Designing a minibinder against an Actinomycetes helix-turn-helix transcriptional regulator

The target, a helix-turn-helix transcriptional regulator from Actinomycetes: MRETSLARMDCSIARTAEIIGDRWTLMIVRSMFAFKGLHRFEELRSELRIARNILSDRLGILIEHGIVEQRQYSDKPPRYEYHLTTAGKDLLPVILALLRWGDTYLMGEEGPPVILHHAECGHDMVPYLACSHCHQPVAARDVVGRDAASRRSPADLSGVSVDPTETGQEMEPPGGIEPPTFSLRVI

The starting binder: GITREDQKEYFRENLREEGLTDEEITDDVLEEIIEEYVDPDIDASRFEIKSVMMASRFAEDYRERNQ

Computed backbone of the complex, before any changes:
């Protein structure tokens, strides 16, 4: 059965999911971050126990969309490592959000299998999302949306203020960090 | 570029993974898969991942011919 393409939706999440919304693609991307450090075809295949055809296909898609780049490491034959680009590295928050959710709801009393360490501050860490304006953790019930002015036709904008753009300020780094309380629950 | 000998090394490896024996992976077989499946304009940097799919298709056809 052919899946409906999400790439044509006017929705950033839908367009992103069309590229990376597959379990193998997510695990391939996760494997290339420094905390796993796997960059060669056979390393990725062995770690993931993924079929070679699936790995080949997913790497091709990731390269095509500029998420992964190749670096040659051998000449005869030429062999390549697969590394995250800047755009690929910007998926770290997505990977860490999946990890946080899984640690909270899927690991039970056994606890997380992997402990993250923040090298800059020297502490074990639990990642979370914070509002760029107030630096507080983001709760689902407190996130609302509105259409951006750039998505409205010129006819739709006549006689209407551009209020949607007034909240689209640049993201600021988190300043004050409060550990999320649900990360301390024993579930 | 990727040389013909480098292409053969990739295909030998990939055909072994598809279950062909060393006796089946002759130079004639390697020349055949290259002639039939490899575009002369292929981007050498993409050969590693593209050759996996080429070998899979060739091996399926090969088994049908020899079974």
């Amino acid at each position: 059965m052919r899946e409906t393409s999400l790439a044509r939706m006017d929705c950033s999440i839908a367009r992103t999911a069309e590229i990376i919304g597959d379990r193998w693609t997510l695990m391939i991307v996760r494997s290339m971050f420094a905390f796993k450090g796997l960059h060669r075809f056979e390393e990725l295949r062995s770690e993931l126990r993924i079929a070679r055809n699936i790995l080949s296909d997913r790497l091709g898609i990731l390269i095509e969309h500029g998420i992964v780049e190749q670096r040659q490491y051998s000449d005869k034959p030429p062999r390549y490592e697969y590394h995250l680009t800047t755009a690929g590295k910007d998926l770290l928050p997505v990977i860490l959000a999946l990890l946080r959710w899984g640690d909270t709801y899927l690991m039970g009393e056994e606890g997380p299998p992997v402990i993250l360490h923040h090298a800059e501050c020297g502490h074990d860490m639990v990642p979370y999302l914070a509002c760029s304006h107030c630096h507080q953790p983001v709760a689902a019930r407190d996130v609302v949306g509105r259409d951006a002015a750039s998505r409205r036709s010129p006819a739709d904008l006549s006689g209407v203020s551009v209020d949607p753009t007034e909240t689209g300020q640049e993201m600021e780094p988190p300043g004050g960090i409060e550990p999320p309380t649900f990360s301390l629950r024993v579930i | 570029g990727i040389t013909r000998e480098d292409q053969k090394e990739y295909f030998r490896e990939n055909l072994r993974e598809e279950g062909l024996t060393d006796e089946e992976i002759t130079d004639d077989v390697l020349e055949e898969i290259i002639e039939e499946y490899v575009d002369p304009d292929i981007d050498a940097s993409r050969f590693e991942i593209k050759s996996v799919m080429m070998a899979s298709r060739f091996a399926e056809d090969y088994r049908e011919r020899n079974q």

All structures and outcomes here are computed rather than measured, and real binding may differ.

One would expect the Asp6Trp + Val52Asn + Ser56Tyr variant to bind far more weakly than the starting design. It cannot be placed reliably on the target. Originally, the binder's first helix lays Asp6 against the target's loop residues Pro77 and Pro78, while its third helix lays Val52 against target Arg52 and Ser56. Added bulk at binder positions 6 and 56, or polarity at 52, could each be responsible.

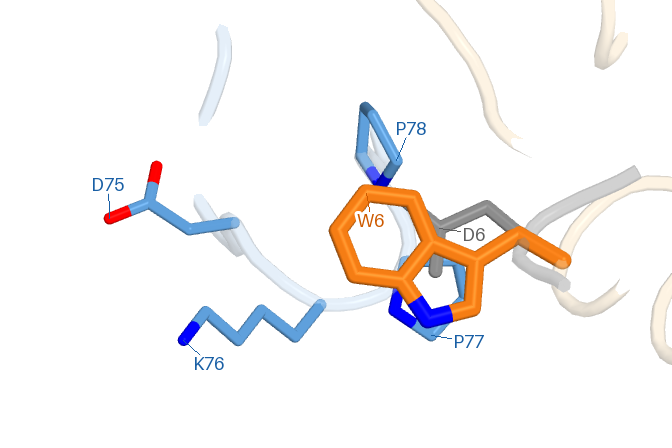
Asp6Trp beside target Lys76, Pro77 and Pro78, with the old side chain gray, the new one orange and target residues blue. Only one of the repeated predictions is pictured each time, with dashes for its possible hydrogen bonds; a bond that most other predictions lack is treated as absent in the text.

With Glu9Arg + Glu13Tyr + Asn14Ser + Lys50Leu on the binder, predicted affinity drops sharply from that of the starting design. Arg9 still meets target Pro77, but Tyr13 trades a salt bridge with target Arg79 for a hydrogen bond to target Glu42, and the shorter Ser14 loses the hydrogen bond to target Arg52. Giving up these partners for the arginines probably costs more than the new contacts return.

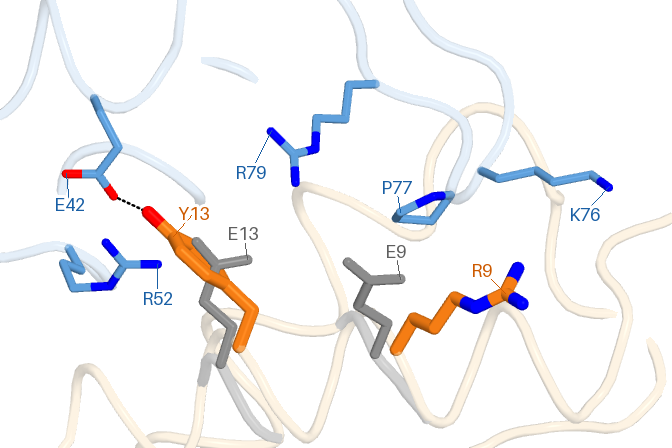
Glu9Arg and Glu13Tyr near target Glu42, Arg52, Pro77 and Arg79.

Ile33Ala + Ile49Leu is predicted to favor binding relative to the starting design, and this variant becomes the best design so far. Binder position 33, in the second helix, makes no lasting target contact. Leu49, like the isoleucine, nestles against target Phe41, Leu59 and Tyr82 and hydrogen-bonds through its backbone to target Ser56, while binder Glu48 gains contact with target Tyr80. Leucine may suit this hydrophobic patch better, though both replacements could also help by favoring helix.

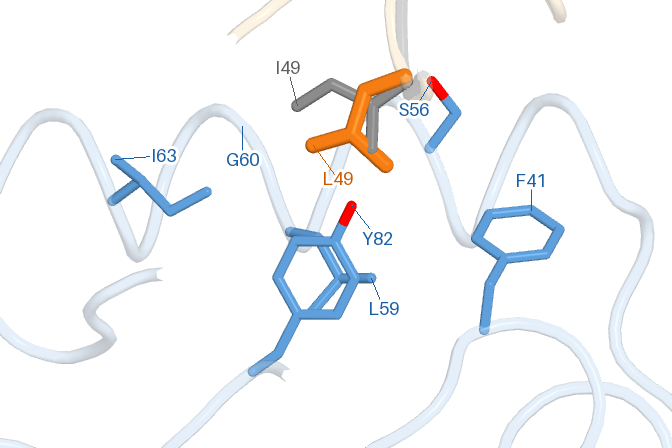
Ile49Leu among target Phe41, Ser56, Leu59 and Tyr82.

Once Glu35Asp + Arg46Met + Lys50Gln + Met53Ile is in the sequence, affinity is expected to be higher than in the best design so far, so all four are carried forward. Arg46 only grazed target Gly60 and Gln70, whereas Met46 rests on target Ile63, plausibly extending the hydrophobic contact around binder Leu49. Position 53 shifts from target Asn53 to Ser56. Asp35 stays off the interface and Gln50 at its margin, and the individual contributions cannot be separated.

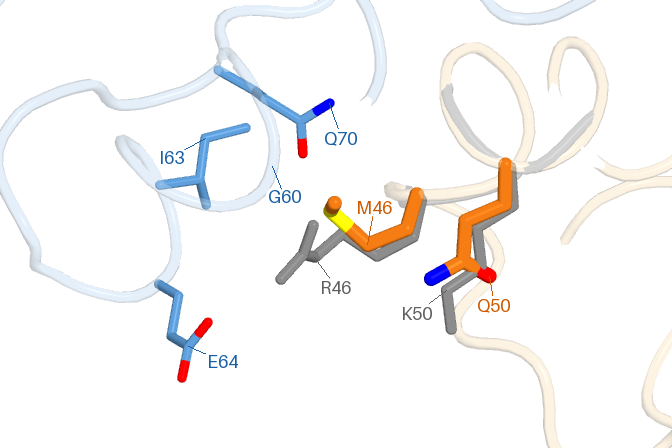
Arg46Met and Lys50Gln with target Gly60, Ile63 and Gln70.

The binder with Tyr10Phe + Glu48Leu + Gln50Ala should, by prediction, bind much less avidly than the best design so far. Phe10 lies along target Pro77 to Arg79 but lacks the hydroxyl that bonded to the Pro78 backbone. Leu48 cannot replace glutamate's hydrogen bond to target Tyr82, and binder Asp6 and Glu9 come away from target Pro77. This loop and strand seem to need polar partners as well as nonpolar surface.

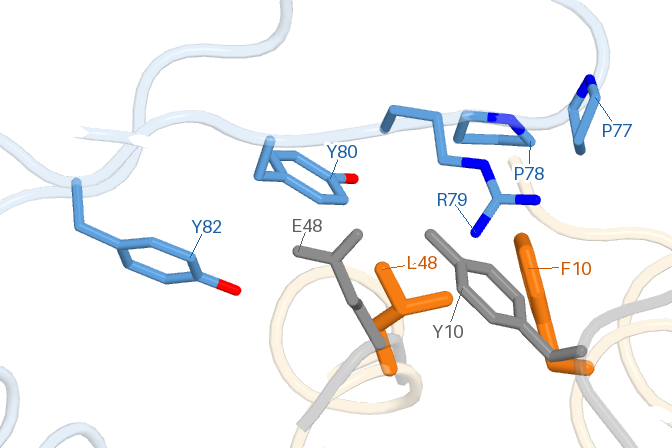
Tyr10Phe and Glu48Leu beside target Pro77, Pro78, Arg79, Tyr80 and Tyr82.

It seems from the prediction that the Tyr10Gln + Ser45Met + Glu48Met + Leu49Gln variant binds far less strongly than the best design so far. No dependable binding arrangement emerges. The binder loses the ring that lay on target Pro77 and the carboxylate that bonded to target Tyr82, and it offers a polar amide to the hydrophobic patch. Methionine might also crowd the spot where Ser45 approached target Gln70.

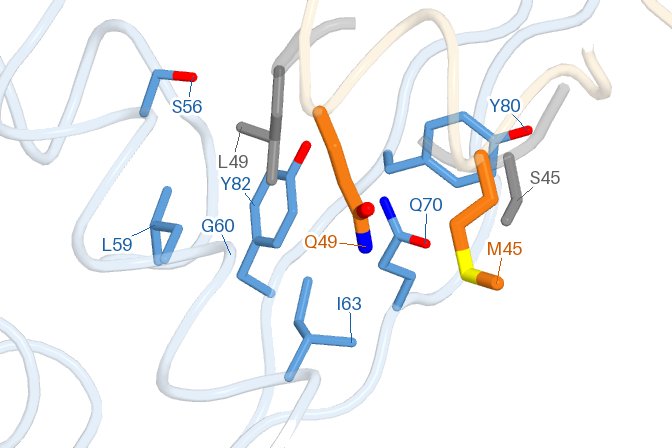
Leu49Gln and Ser45Met laid onto the earlier design's pose, near target Leu59, Gln70, Tyr80 and Tyr82.

One would expect Asp6Asn + Leu49Arg + Val52Thr to bind much more weakly than the best design so far. The model settles on no clear complex. Arginine is the likeliest culprit, since it brings a charge to where leucine met target Phe41 and Leu59, although threonine also makes the surface facing target Arg52 and Ser56 more polar.

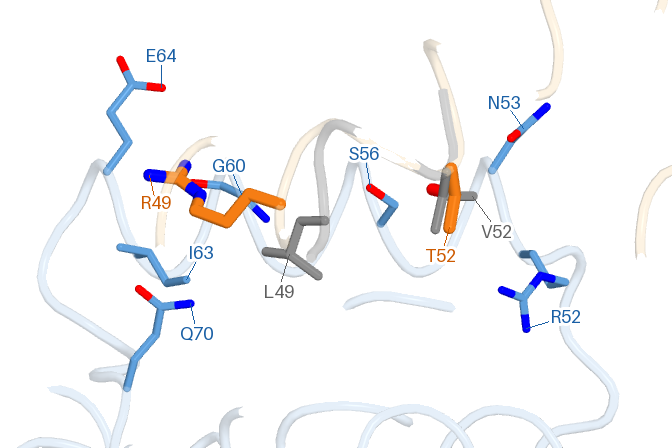
Leu49Arg and Val52Thr laid onto the earlier design's pose, near target Arg52, Ser56, Gly60 and Ile63.

With Asp6Asn + Glu17Lys, computed affinity decreases relative to the best design so far. Asn6 keeps both target prolines, and Lys17, in the first helix, stays against target Arg52 while forming a salt bridge to target Glu42. Binder Glu48 gains bonds to target Arg79 and the Tyr80 backbone, but binder Ile2 leaves target Pro78. The contacts alone do not explain the decline; removing acids and adding a base near target arginines may be unfavorable.

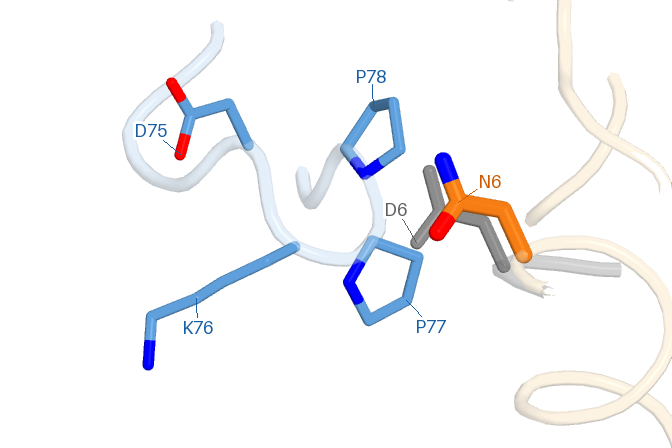
Asp6Asn beside target Asp75, Lys76, Pro77 and Pro78.

Glu13Ala + Ser45Ala + Glu48Leu + Val52Ala within the binding region is predicted to strongly disfavor binding compared with the best design so far. The binder's position becomes uncertain. The acids that bonded to target Arg79 and Tyr82 are both gone, and alanine offers target Arg52 and Ser56 less surface than valine did. The losses may well compound.

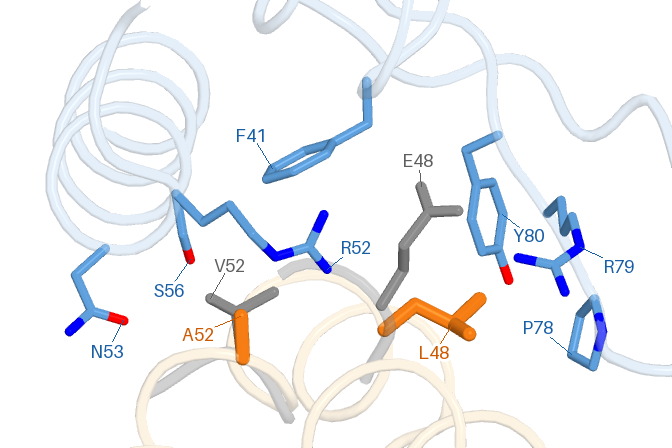
Val52Ala and Glu48Leu laid onto the earlier design's pose, near target Arg52, Ser56, Arg79 and Tyr80.

Once Leu49Phe + Gln50His + Ile53Met is in place, modelled affinity is far below that of the best design so far. Phe49 keeps leucine's hydrophobic partners and reaches target Ile63, but the backbone hydrogen bond to target Ser56 disappears. Binder Met46 loses Ile63, binder Val52 loses Ser56, and neither His50 nor Met53 holds a contact. The larger ring may prop the third helix away from the target.

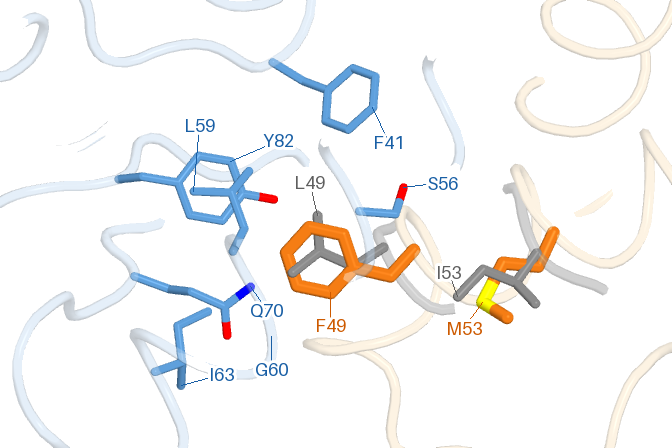
Leu49Phe and Ile53Met with target Phe41, Ser56, Leu59, Ile63 and Tyr82.

The binder with Ile2Arg + Glu17Gln + Glu48Asp is expected to bind far less avidly than the best design so far. Arg2, near the binder's amino terminus, gives up isoleucine's contact with target Pro78, while Gln17 stays against target Arg52. The shorter Asp48 forms a salt bridge with target Arg79 but no longer bonds to target Tyr82. An acid at 48 is apparently not enough to preserve the interface in this combination.

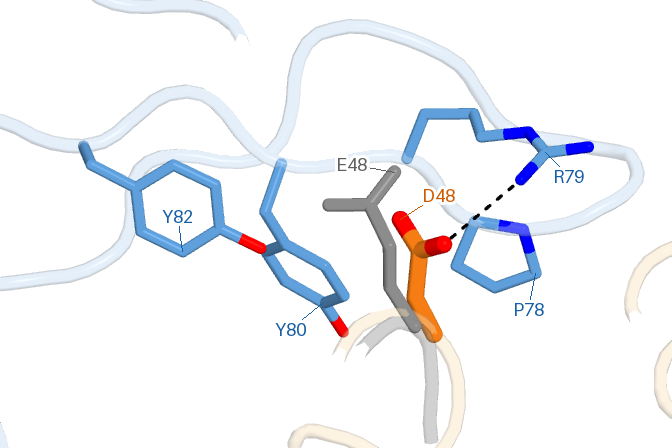
Glu48Asp beside target Pro78, Arg79, Tyr80 and Tyr82.

The Met46Lys + Leu49Val variant appears, in the model, to bind much less strongly than the best design so far. Lys46 abandons target Ile63. Val49 retains target Ser56 and Tyr82 but no longer reaches Phe41 or Leu59. Both replacements strip away hydrophobic contact, which probably explains the loss.

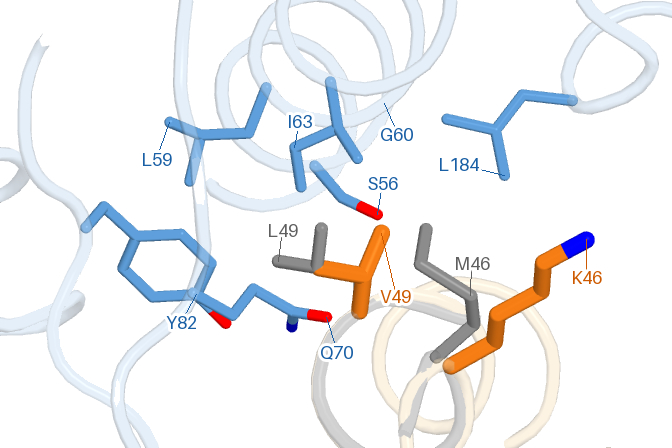
Leu49Val and Met46Lys near target Ser56, Leu59, Ile63 and Tyr82.

One would expect Ile2Ala + Asp6Glu + Leu49Pro to bind far more weakly than the best design so far. The prediction gives no trustworthy placement. Proline removes the leucine side chain and is likely to distort the third helix where its backbone bonds to target Ser56. The other replacements alter residues that touched target Pro78 and may contribute.

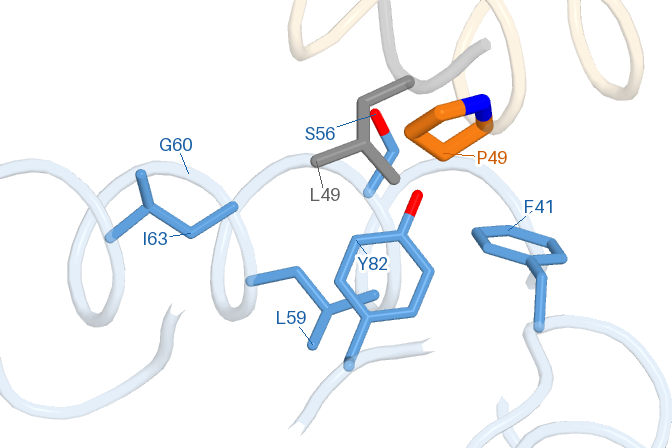
Leu49Pro among target Phe41, Ser56, Leu59 and Tyr82.

With Glu17Ala + Asp41Asn + Phe47Ala, predicted affinity increases over the best design so far, and all three are kept. Ala17 still touches target Arg52, so that contact needs no acid. Binder positions 41 and 47 have no lasting target contact before or after. Binder Glu48 exchanges its hydrogen bond to target Tyr82 for a salt bridge with Arg79 and a bond to the Tyr80 backbone. Those bonds also appeared with Asp6Asn + Glu17Lys, so they cannot alone explain the gain, which may be indirect.

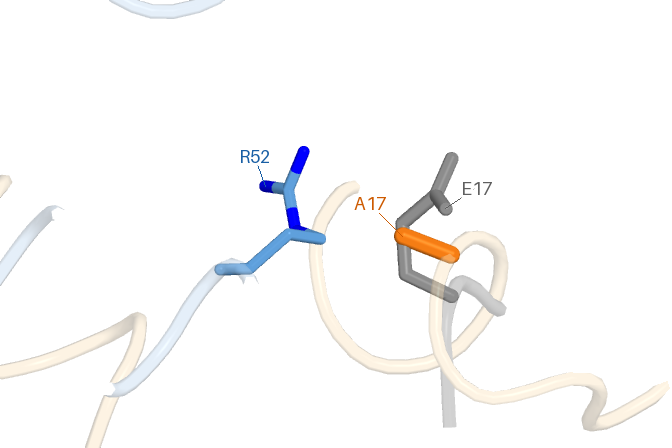
Glu17Ala beside target Arg52.

Ala33Val + Leu49Val + Gln50Pro is computed to disfavor binding heavily relative to the best design so far. No convincing complex forms. Valine previously fell short of target Phe41 and Leu59, and a proline next door probably disrupts the third helix, even though Gln50 itself only brushed target Ser56.

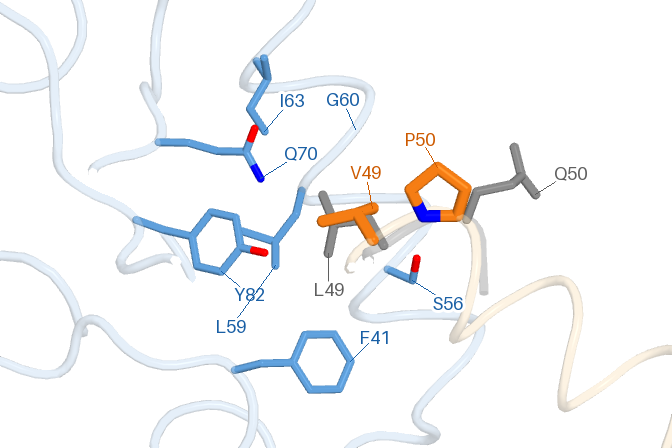
Leu49Val and Gln50Pro with target Phe41, Ser56, Leu59 and Tyr82.

Once Ser45Thr + Met46Trp + Leu49Ile + Gln50Val is introduced, expected affinity is much lower than in the best design so far. The model cannot position this binder with any certainty. Isoleucine at 49 was accommodated in the starting design, so suspicion falls more on the bulky tryptophan facing target Ile63, or on clustering beta-branched residues, which are poorer helix formers.

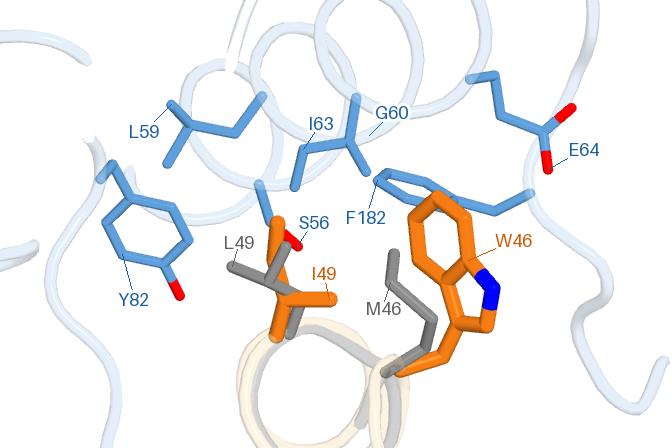
Leu49Ile and Met46Trp near target Leu59, Gly60, Ile63 and Tyr82.

The binder with Glu9Ile + Ala17Trp + Ser45Thr + Val52Met is predicted to bind less avidly than the best design so far. Ile9, Trp17 and Thr45 keep their respective target partners, Pro77, Arg52 and Gln70. Met52 retains target Phe41 and Ser56 but loses Arg52, and binder Glu48 loses its bond to the target's Tyr80 backbone. The larger side chains find no new partners and may slightly unseat the binder.

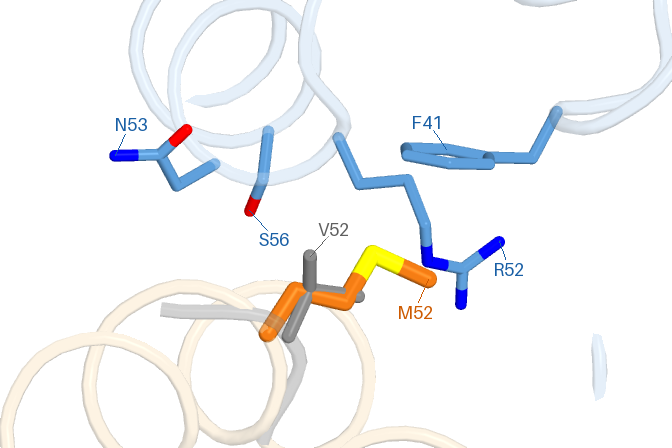
Val52Met among target Phe41, Arg52, Asn53 and Ser56.

The best design overall carries Ile33Ala + Ile49Leu, then Glu35Asp + Arg46Met + Lys50Gln + Met53Ile, then Glu17Ala + Asp41Asn + Phe47Ala. It is predicted to bind far better than the starting design, with a confidently modelled interface.

Its sequence: GITREDQKEYFRENLRAEGLTDEEITDDVLEEAIDEYVDPNIDASMAELQSVIMASRFAEDYRERNQ

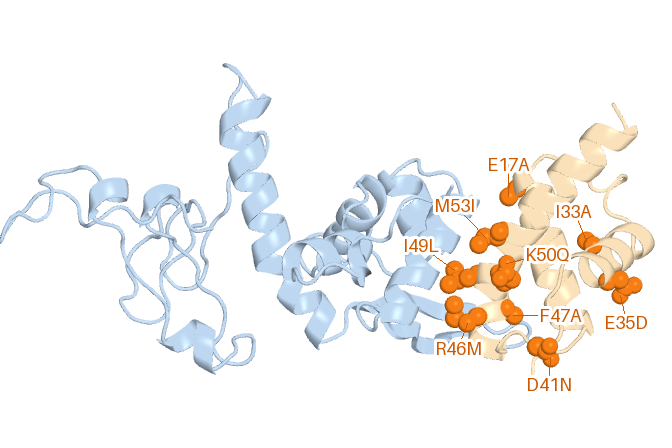
The final complex, with the target pale blue, the binder pale orange and side chains that differ from the start as orange spheres.

For this target, the predictions favor an intact third helix carrying medium-sized hydrophobic side chains. Binder Leu49 sits against target Phe41, Leu59 and Tyr82, flanked by Met46 on target Ile63 and by compact Val52 and Ile53 around target Ser56. The binder backbone bonds to target Gln70 at Ser45 and to Ser56 at Leu49.

Around that center, they favor specific polar partners: binder Glu13 and Glu48 for target Arg79, Asn14 for target Arg52, and Tyr10, with its hydroxyl, for the target's Pro78 backbone. Binder Asp6 and Glu9 cover the target's proline loop, and alanine suffices at 17.

They argue against smaller, aromatic, polar or charged residues at binder position 49, charge or great bulk at 46, proline in the third helix, and loss of the glutamates facing target Arg79. Since replacements always came in groups, these preferences are inferred from combinations rather than established one residue at a time.